Client: The target is a toxin from the Bacteroidota/Chlorobiota group.

Target sequence: MAEYKLTNKAVEDISKIWDYTFEVWSENQADKYYDELISNCQEIAENPDLRKSYEGISKQLLGMKANRHIIFYRTLSESYVEITRILHERMDLKKRITE

Starting antibody Fv: VH: EVQLVESGGGLVQPGGSLRLSCAASGFTSRVYIINWVRQAPGKGLEWVGEILIVRSLHTTHYAESVKGRFTISRDDSKNSLYLQMNSLKTEDTAVYYCAREYLPGDPDFGPDGGFAPWGQGTTVTVSS VL: DIVMTQTPLSLSVTPGQPASISCKSSQSVTFDDGDNYLNWVLQKPGQSPQRLIYEASKRASGVPDRFSGSGSGTDFTLKISRVEAEDVGVYYCMQDYSFLTFGQGTKLEIK

Predicted starting complex, target first:
């Protein structure tokens, strides 16, 4: 069975996303968006090879767009995906990932 | 002050079940991770599982050695987390700790990250 | 899982002398931006574990400055500049990059 795990830095990213969505919209919208992000992480684990390469930013880095964010990940084995970052699509992605 | 208190340990026969509790107090963050970590007699620390809390939602992960037998759950009305242990084996004998994971910028850890609260532990003995 | 390997597993140190413990991880626990997800934990006799060092080199509140951590990537070191009797216990390195994993522990004793 294919699995994923958020790195603790990705958990930090989610915390910021949740707080922002809560401030702009509502708790219910923040929870809904979190559920959507988690569902996309599971989809990545099941189909990791069909996504965009970001190797120009970091070695072996892949990404999938989820609403207004990009879920960055690496495949560690056939059945295991590491979710490394979750960043807004309009950020300077190279700066945020390498800074 | 952030505190974690484990309880519910005891003696149980192989194949039995036991539920451990982790009472949390002093938390202000809405996003946090609580780990269960165990220590067999005379041995080192071993991760058992985690629960990532995002307000009313959570995600759990488990060590391979306990997957399918142990379940982490929460009860917000009691500010408590539980470790339900089923199909217990003698190798599950240990002191069990619940521990809050440090995340940079977490308001519960202060500006210098000084608190990493571990509970006092609760002892589980699986023996005939 | 990320395997953490400590050396040595046991230290016997004369009071006032330095001590050093090495920790190696099976994969990098440092993000590309340089953030280290490596901790040192002390378990004193009869006590719960307590964190000494986080982010590889930052001391937790109340930890004396004779404790210092260093390293990045896969190689990390804890140093005690001058060992005192109260430093007795088992030292673990622990990564929090992903699922927690611990080194085997290093037992520090006073000779």
């Amino acid at each position: 069975m294919a699995e994923y795990k958020l790195t603790n830095k990705a958990v930090e990213d989610i915390s910021k996303i949740w707080d922002y969505t809560f401030e702009v919209w509502s708790e219910n919208q923040a929870d809904k968006y979190y559920d959507e992000l988690i569902s996309n992480c599971q989809e990545i684990a099941e189909n990791p090879d069909l996504r965009k390469s970001y190797e120009g930013i970091s070695k072996q880095l892949l990404g999938m767009k989820a609403n207004r964010h990009i879920i960055f990940y690496r495949t560690l084995s056939e059945s295991y995906v590491e979710i490394t970052r979750i960043l807004h699509e309009r950020m300077d992605l190279k700066k945020r990932i390498t800074e | 002050e952030v505190q974690l208190v484990e309880s519910g340990g005891g003696l149980v026969q192989p194949g039995g079940s036991l539920r451990l509790s982790c009472a949390a107090s002093g938390f202000t963050s809405r996003v946090y991770i609580i780990n269960w970590v165990r220590q067999a007699p005379g041995k080192g620390l071993e991760w058992v599982g985690e629960i990532l809390i995002v307000r009313s939602l959570h995600t759990t992960h488990y060590a391979e050695s306990v997957k399918g037998r142990f379940t982490i759950s929460r009860d917000d009305s009691k500010n408590s987390l539980y470790l339900q242990m089923n199909s217990l084996k003698t190798e599950d004998t240990a002191v069990y700790y619940c521990a809050r994971e440090y995340l940079p910028g977490d308001p519960d850890f202060g500006p210098d990250g000084g608190f990493a609260p571990w509970g006092q532990g609760t002892t589980v003995t699986v023996s005939s | 899982d990320i395997v953490m390997t400590q050396t040595p597993l046991s230290l016997s140190v004369t009071p006032g002398q330095p001590a050093s413990i090495s920790c190696k991880s099976s994969q990098s626990v440092t993000f590309d931006d340089g953030d280290n997800y490596l901790n040192w934990v002390l378990q004193k006799p009869g006590q719960s574990p307590q964190r000494l060092i986080y982010e590889a080199s930052k001391r937790a509140s109340g930890v004396p400055d004779r404790f210092s951590g260093s390293g990045s990537g896969t190689d990390f070191t804890l140093k005690i500049s001058r060992v005192e009797a109260e430093d007795v216990g088992v030292y673990y390195c622990m990564q929090d990059y992903s699922f927690l994993t611990f080194g085997q522990g290093t037992k520090l004793e006073i000779k």

Consultant: All structures and binding outcomes here are computed predictions, not measurements.

Client: Numbering each chain sequentially, what does light Y97->H do?

Consultant: Computed binding is about level, so the start remains the working design. In CDR-L3, histidine keeps the backbone hydrogen bond to target N8 but loses tyrosine's packing against target T7 and E82 and its hydrogen bond to E82. The contacts don't explain why this costs so little.

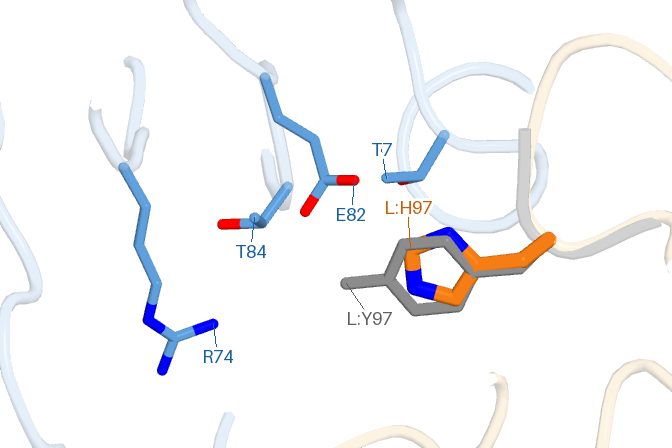
Light Y97->H near target T7, R74, E82 and T84, with the old side chain gray, the new one orange and target residues blue. Here and below, any dashes link polar atoms that lie close in one sampled model; the text follows the consensus of the predictions, so the two can differ.

Client: What about light F31->Y, in CDR-L1?

Consultant: That design ranks lower. Tyrosine retains phenylalanine's contacts with target T7 and K9, reaches T84 and R85, and hydrogen-bonds to the T84 backbone. However, light Y97 loses its backbone bond to target N8, which may outweigh those additions.

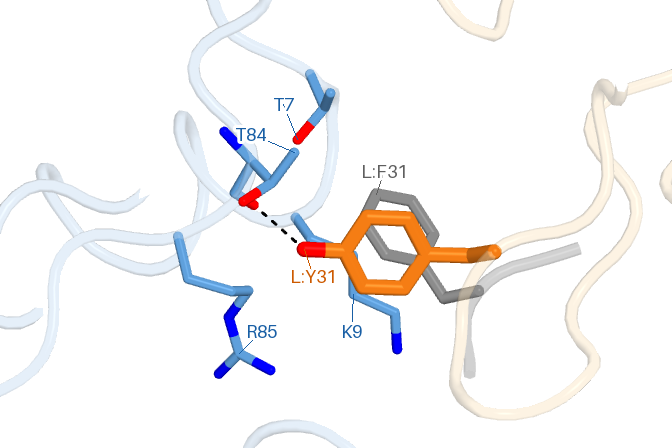
Light F31->Y beside target T7, K9, T84 and R85.

Client: And light D96->G, in CDR-L3?

Consultant: The prediction hardly moves, and aspartate stays. This position bonds to target N8 through its backbone, which glycine can also do, so the side chain appears dispensable.

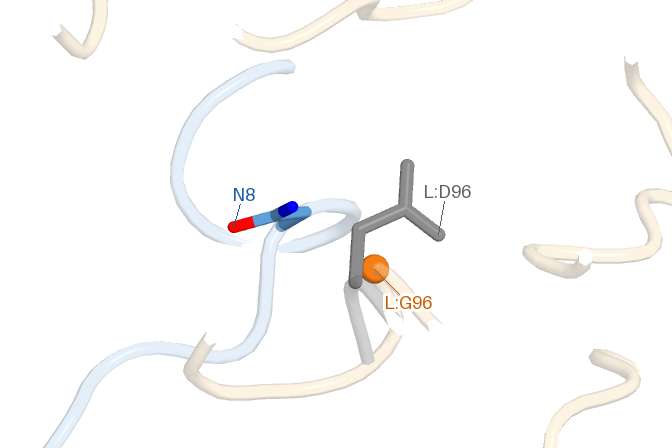
Light D96->G with target N8.

Client: How does light Y37->L fare?

Consultant: It is predicted to bind more weakly. This CDR-L1 tyrosine lies against target N8 and K9 and hydrogen-bonds to E12. Leucine, shorter and without a hydroxyl, keeps only the N8 contact. The antibody also shifts, and heavy E101 loses its bond to target N8, so the cost may extend beyond one side chain.

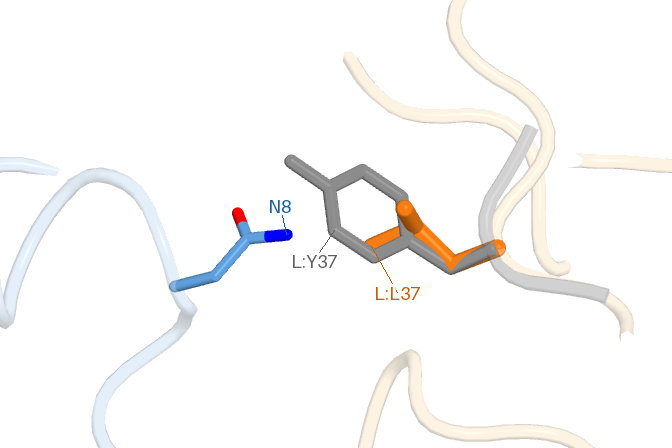
Light Y37->L near target N8, with the old binder overlaid on the new pose.

Client: What happens with heavy P104->K, in CDR-H3?

Consultant: Computed binding goes up, and this becomes the working design. Lysine rests against target E12 as proline does, and adds a backbone hydrogen bond to it. Proline has no backbone NH to donate, so the benefit may come from removing proline more than from adding a positive charge.

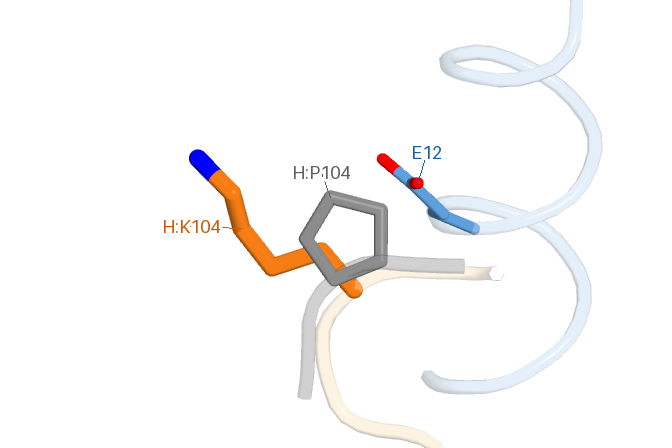
Heavy P104->K beside target E12.

Client: On that background, what does light Y37->D do?

Consultant: The modelled interaction gets weaker. Aspartate only grazes target N8, giving up tyrosine's packing on N8, K9 and E12 and its bond to E12. Heavy K104 also stops packing against target E12. Together with leucine, this suggests the site needs tyrosine's reach, its hydroxyl, or both.

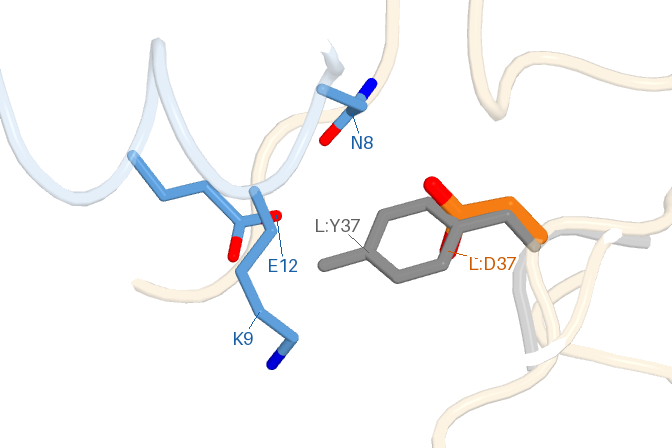
Light Y37->D with target N8, K9 and E12.

Client: How about light Y97->N?

Consultant: It brings a predicted loss. Asparagine makes only glancing contact with target T7 and N8, without tyrosine's packing or its bonds to N8 and E82. Light Y37 also loses its hold on target E12. A small polar side chain seems unable to replace the ring.

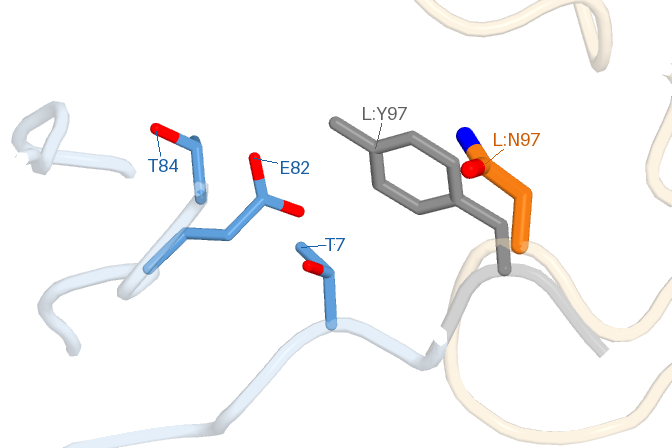
Light Y97->N near target T7, E82 and T84.

Client: And light Y97->M?

Consultant: Computed binding goes down. Methionine preserves the backbone bond to target N8, but not the side-chain contacts with T7 and E82. Histidine loses those too without a clear penalty, so a flat aromatic shape may matter in a way these contacts miss.

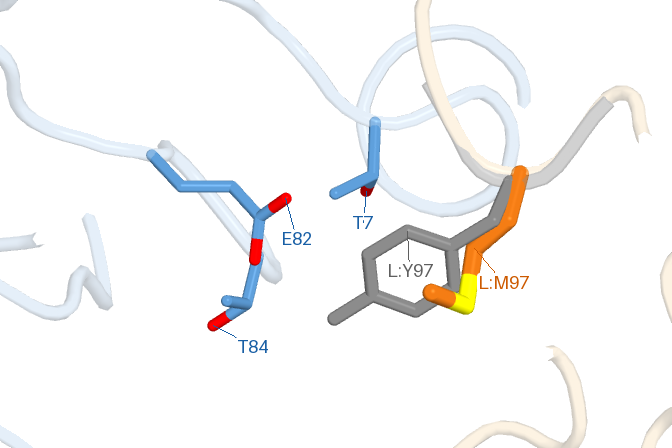
Light Y97->M beside target T7, E82 and T84.

Client: What comes of light F99->Y, in CDR-L3?

Consultant: It is predicted to bind more tightly, and joins heavy K104 in the working design. Both rings lie against target K5, while heavy R55 loses a salt bridge to target D31. The hydroxyl might suit the polar surroundings, but no new contact accounts for the gain.

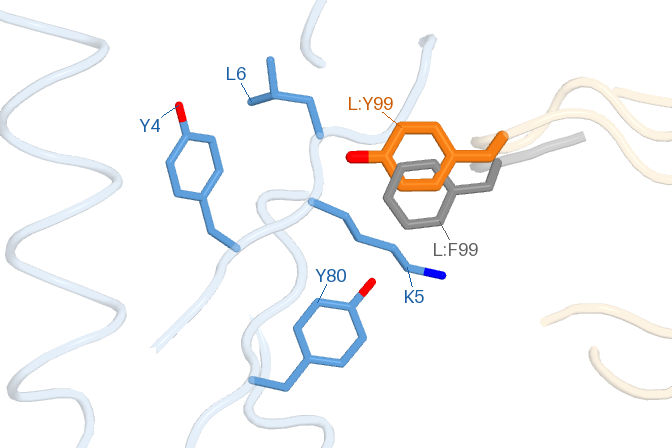
Light F99->Y with target Y4, K5, L6 and Y80.

Client: What about its neighbour, light S98->T?

Consultant: The ranking is essentially unchanged, so serine stays. Both small hydroxyl-bearing residues touch target K5 and hydrogen-bond to the L6 backbone. Threonine's extra methyl seems tolerated, and salt bridges gained by heavy R30 and R55 bring no clear advantage.

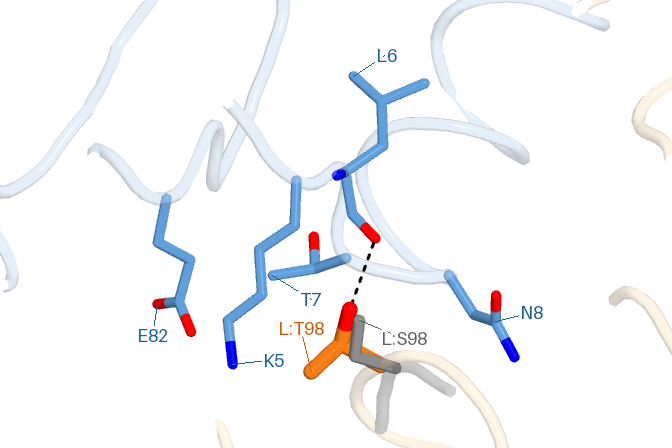
Light S98->T among target K5, L6, T7, N8 and E82.

Client: How does light Y97->L compare?

Consultant: It is predicted to bind far more weakly. The backbone bond to target N8 survives, but tyrosine's contacts with T7 and E82 disappear. Light F31 also loses its packing on target T7, and light D33 on target T98. Branched leucine may fit poorly where a flat ring sits, unsettling CDR-L1 as well.

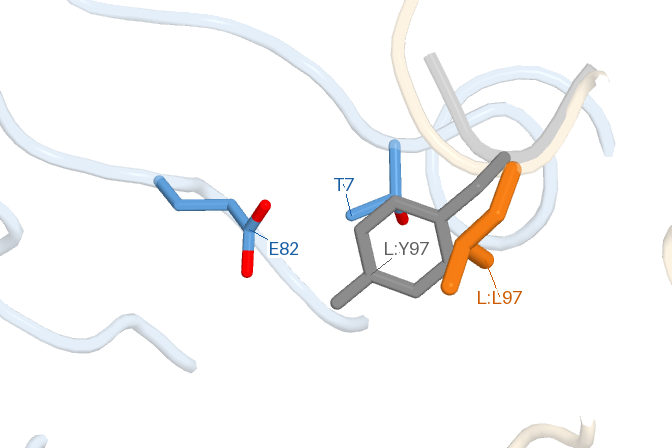
Light Y97->L near target T7 and E82.

Client: And heavy V54->I, in CDR-H2?

Consultant: Computed binding holds steady, and valine is retained. Either side chain sits against target W18 and Y34, so this aromatic patch appears to accept an extra carbon without rewarding it.

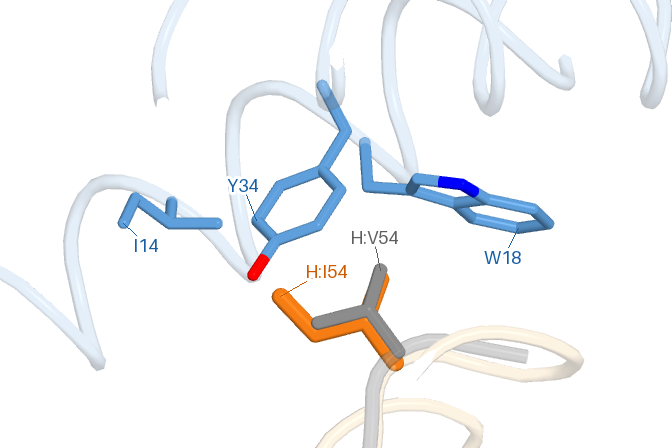
Heavy V54->I beside target I14, W18 and Y34.

Client: What does heavy R55->G do?

Consultant: This design ranks higher and becomes the working design. Arginine packs against target W18 and E27 and forms a salt bridge with E27, whereas glycine scarcely meets the target. In exchange, heavy R30 pairs with target E27, and heavy S56 gains a backbone bond to target D31. Glycine's flexibility may let CDR-H2 settle better while another arginine supplies the charge.

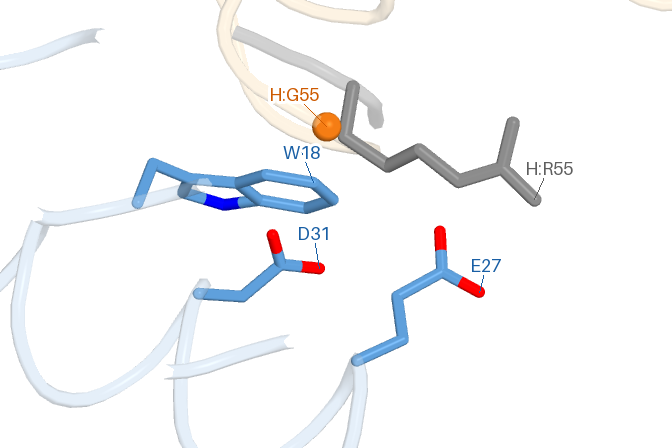
Heavy R55->G with target W18, E27 and D31.

Client: How about heavy S56->K?

Consultant: The modelled interaction is much the same, so serine stays. Lysine keeps the backbone bond to target D31 but trades serine's side-chain bond for packing against target E27, without forming a salt bridge. The two changes may roughly cancel.

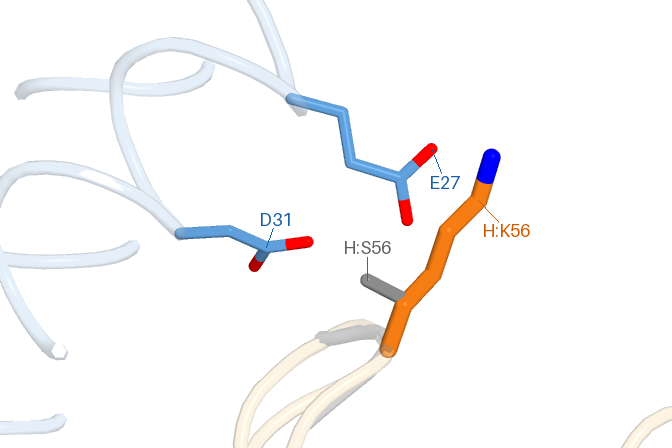
Heavy S56->K near target E27 and D31.

Client: And light F31->K?

Consultant: The result is a predicted loss, so phenylalanine stays. Its ring covers target T7, K9 and T84, while lysine finds no stable contact. Heavy K104 and light Y37 also lose packing on target E12. A flexible, positive side chain probably suits a spot beside target K9 poorly.

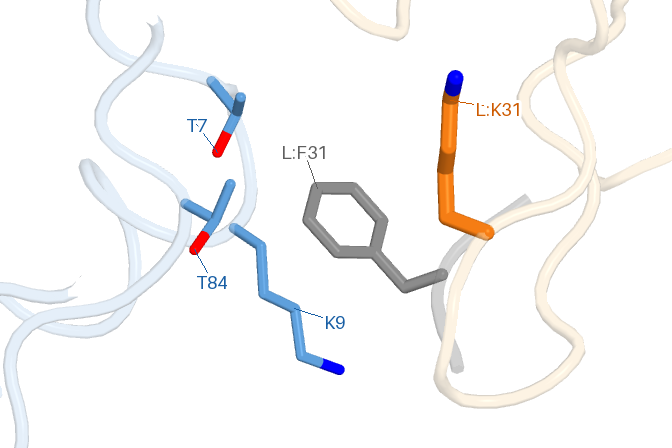
Light F31->K beside target T7, K9 and T84.

Client: Which design comes out best overall?

Consultant: The one with the substitutions heavy P104->K, light F99->Y and heavy R55->G. It is predicted to bind far more tightly than the start, with a confidently modelled interface.

Final sequence: VH: EVQLVESGGGLVQPGGSLRLSCAASGFTSRVYIINWVRQAPGKGLEWVGEILIVGSLHTTHYAESVKGRFTISRDDSKNSLYLQMNSLKTEDTAVYYCAREYLKGDPDFGPDGGFAPWGQGTTVTVSS VL: DIVMTQTPLSLSVTPGQPASISCKSSQSVTFDDGDNYLNWVLQKPGQSPQRLIYEASKRASGVPDRFSGSGSGTDFTLKISRVEAEDVGVYYCMQDYSYLTFGQGTKLEIK

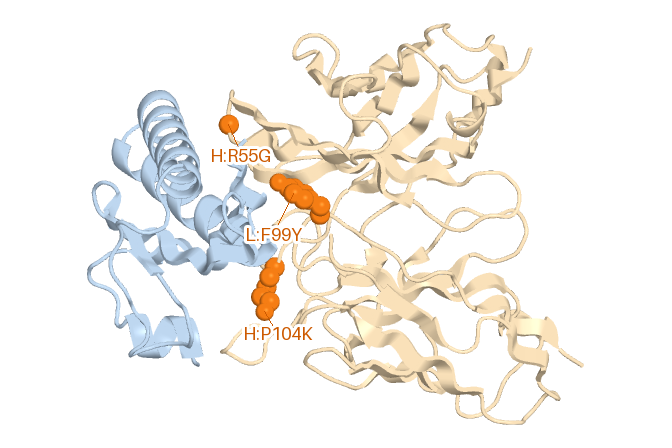
The whole final complex, with the target pale blue, the binder pale orange and side chains that differ from the start as orange spheres.

Client: So what does this target want from a binder?

Consultant: The predictions favor light-chain aromatic rings against the target stretch from T7 to E12: phenylalanine at light 31, tyrosine at light 37 bonding to target E12, and tyrosine at light 97 bonding to target E82. Histidine is tolerated at light 97, at least in the starting design. At light 99, tyrosine is preferred to phenylalanine against target K5.

On the heavy chain, they favor lysine at 104, with its backbone free to bond to target E12, valine or isoleucine at 54 against target W18 and Y34, and glycine at 55, with heavy R30 pairing with target E27. Light 96, light 98 and heavy 56 accept the substitutions tried, each of which preserves a hydrogen bond involving backbone.

They disfavor non-aromatic replacements at light 37 and 97, especially leucine at 97, and either lysine or tyrosine at light 31, where even added contacts can come at a neighbour's expense.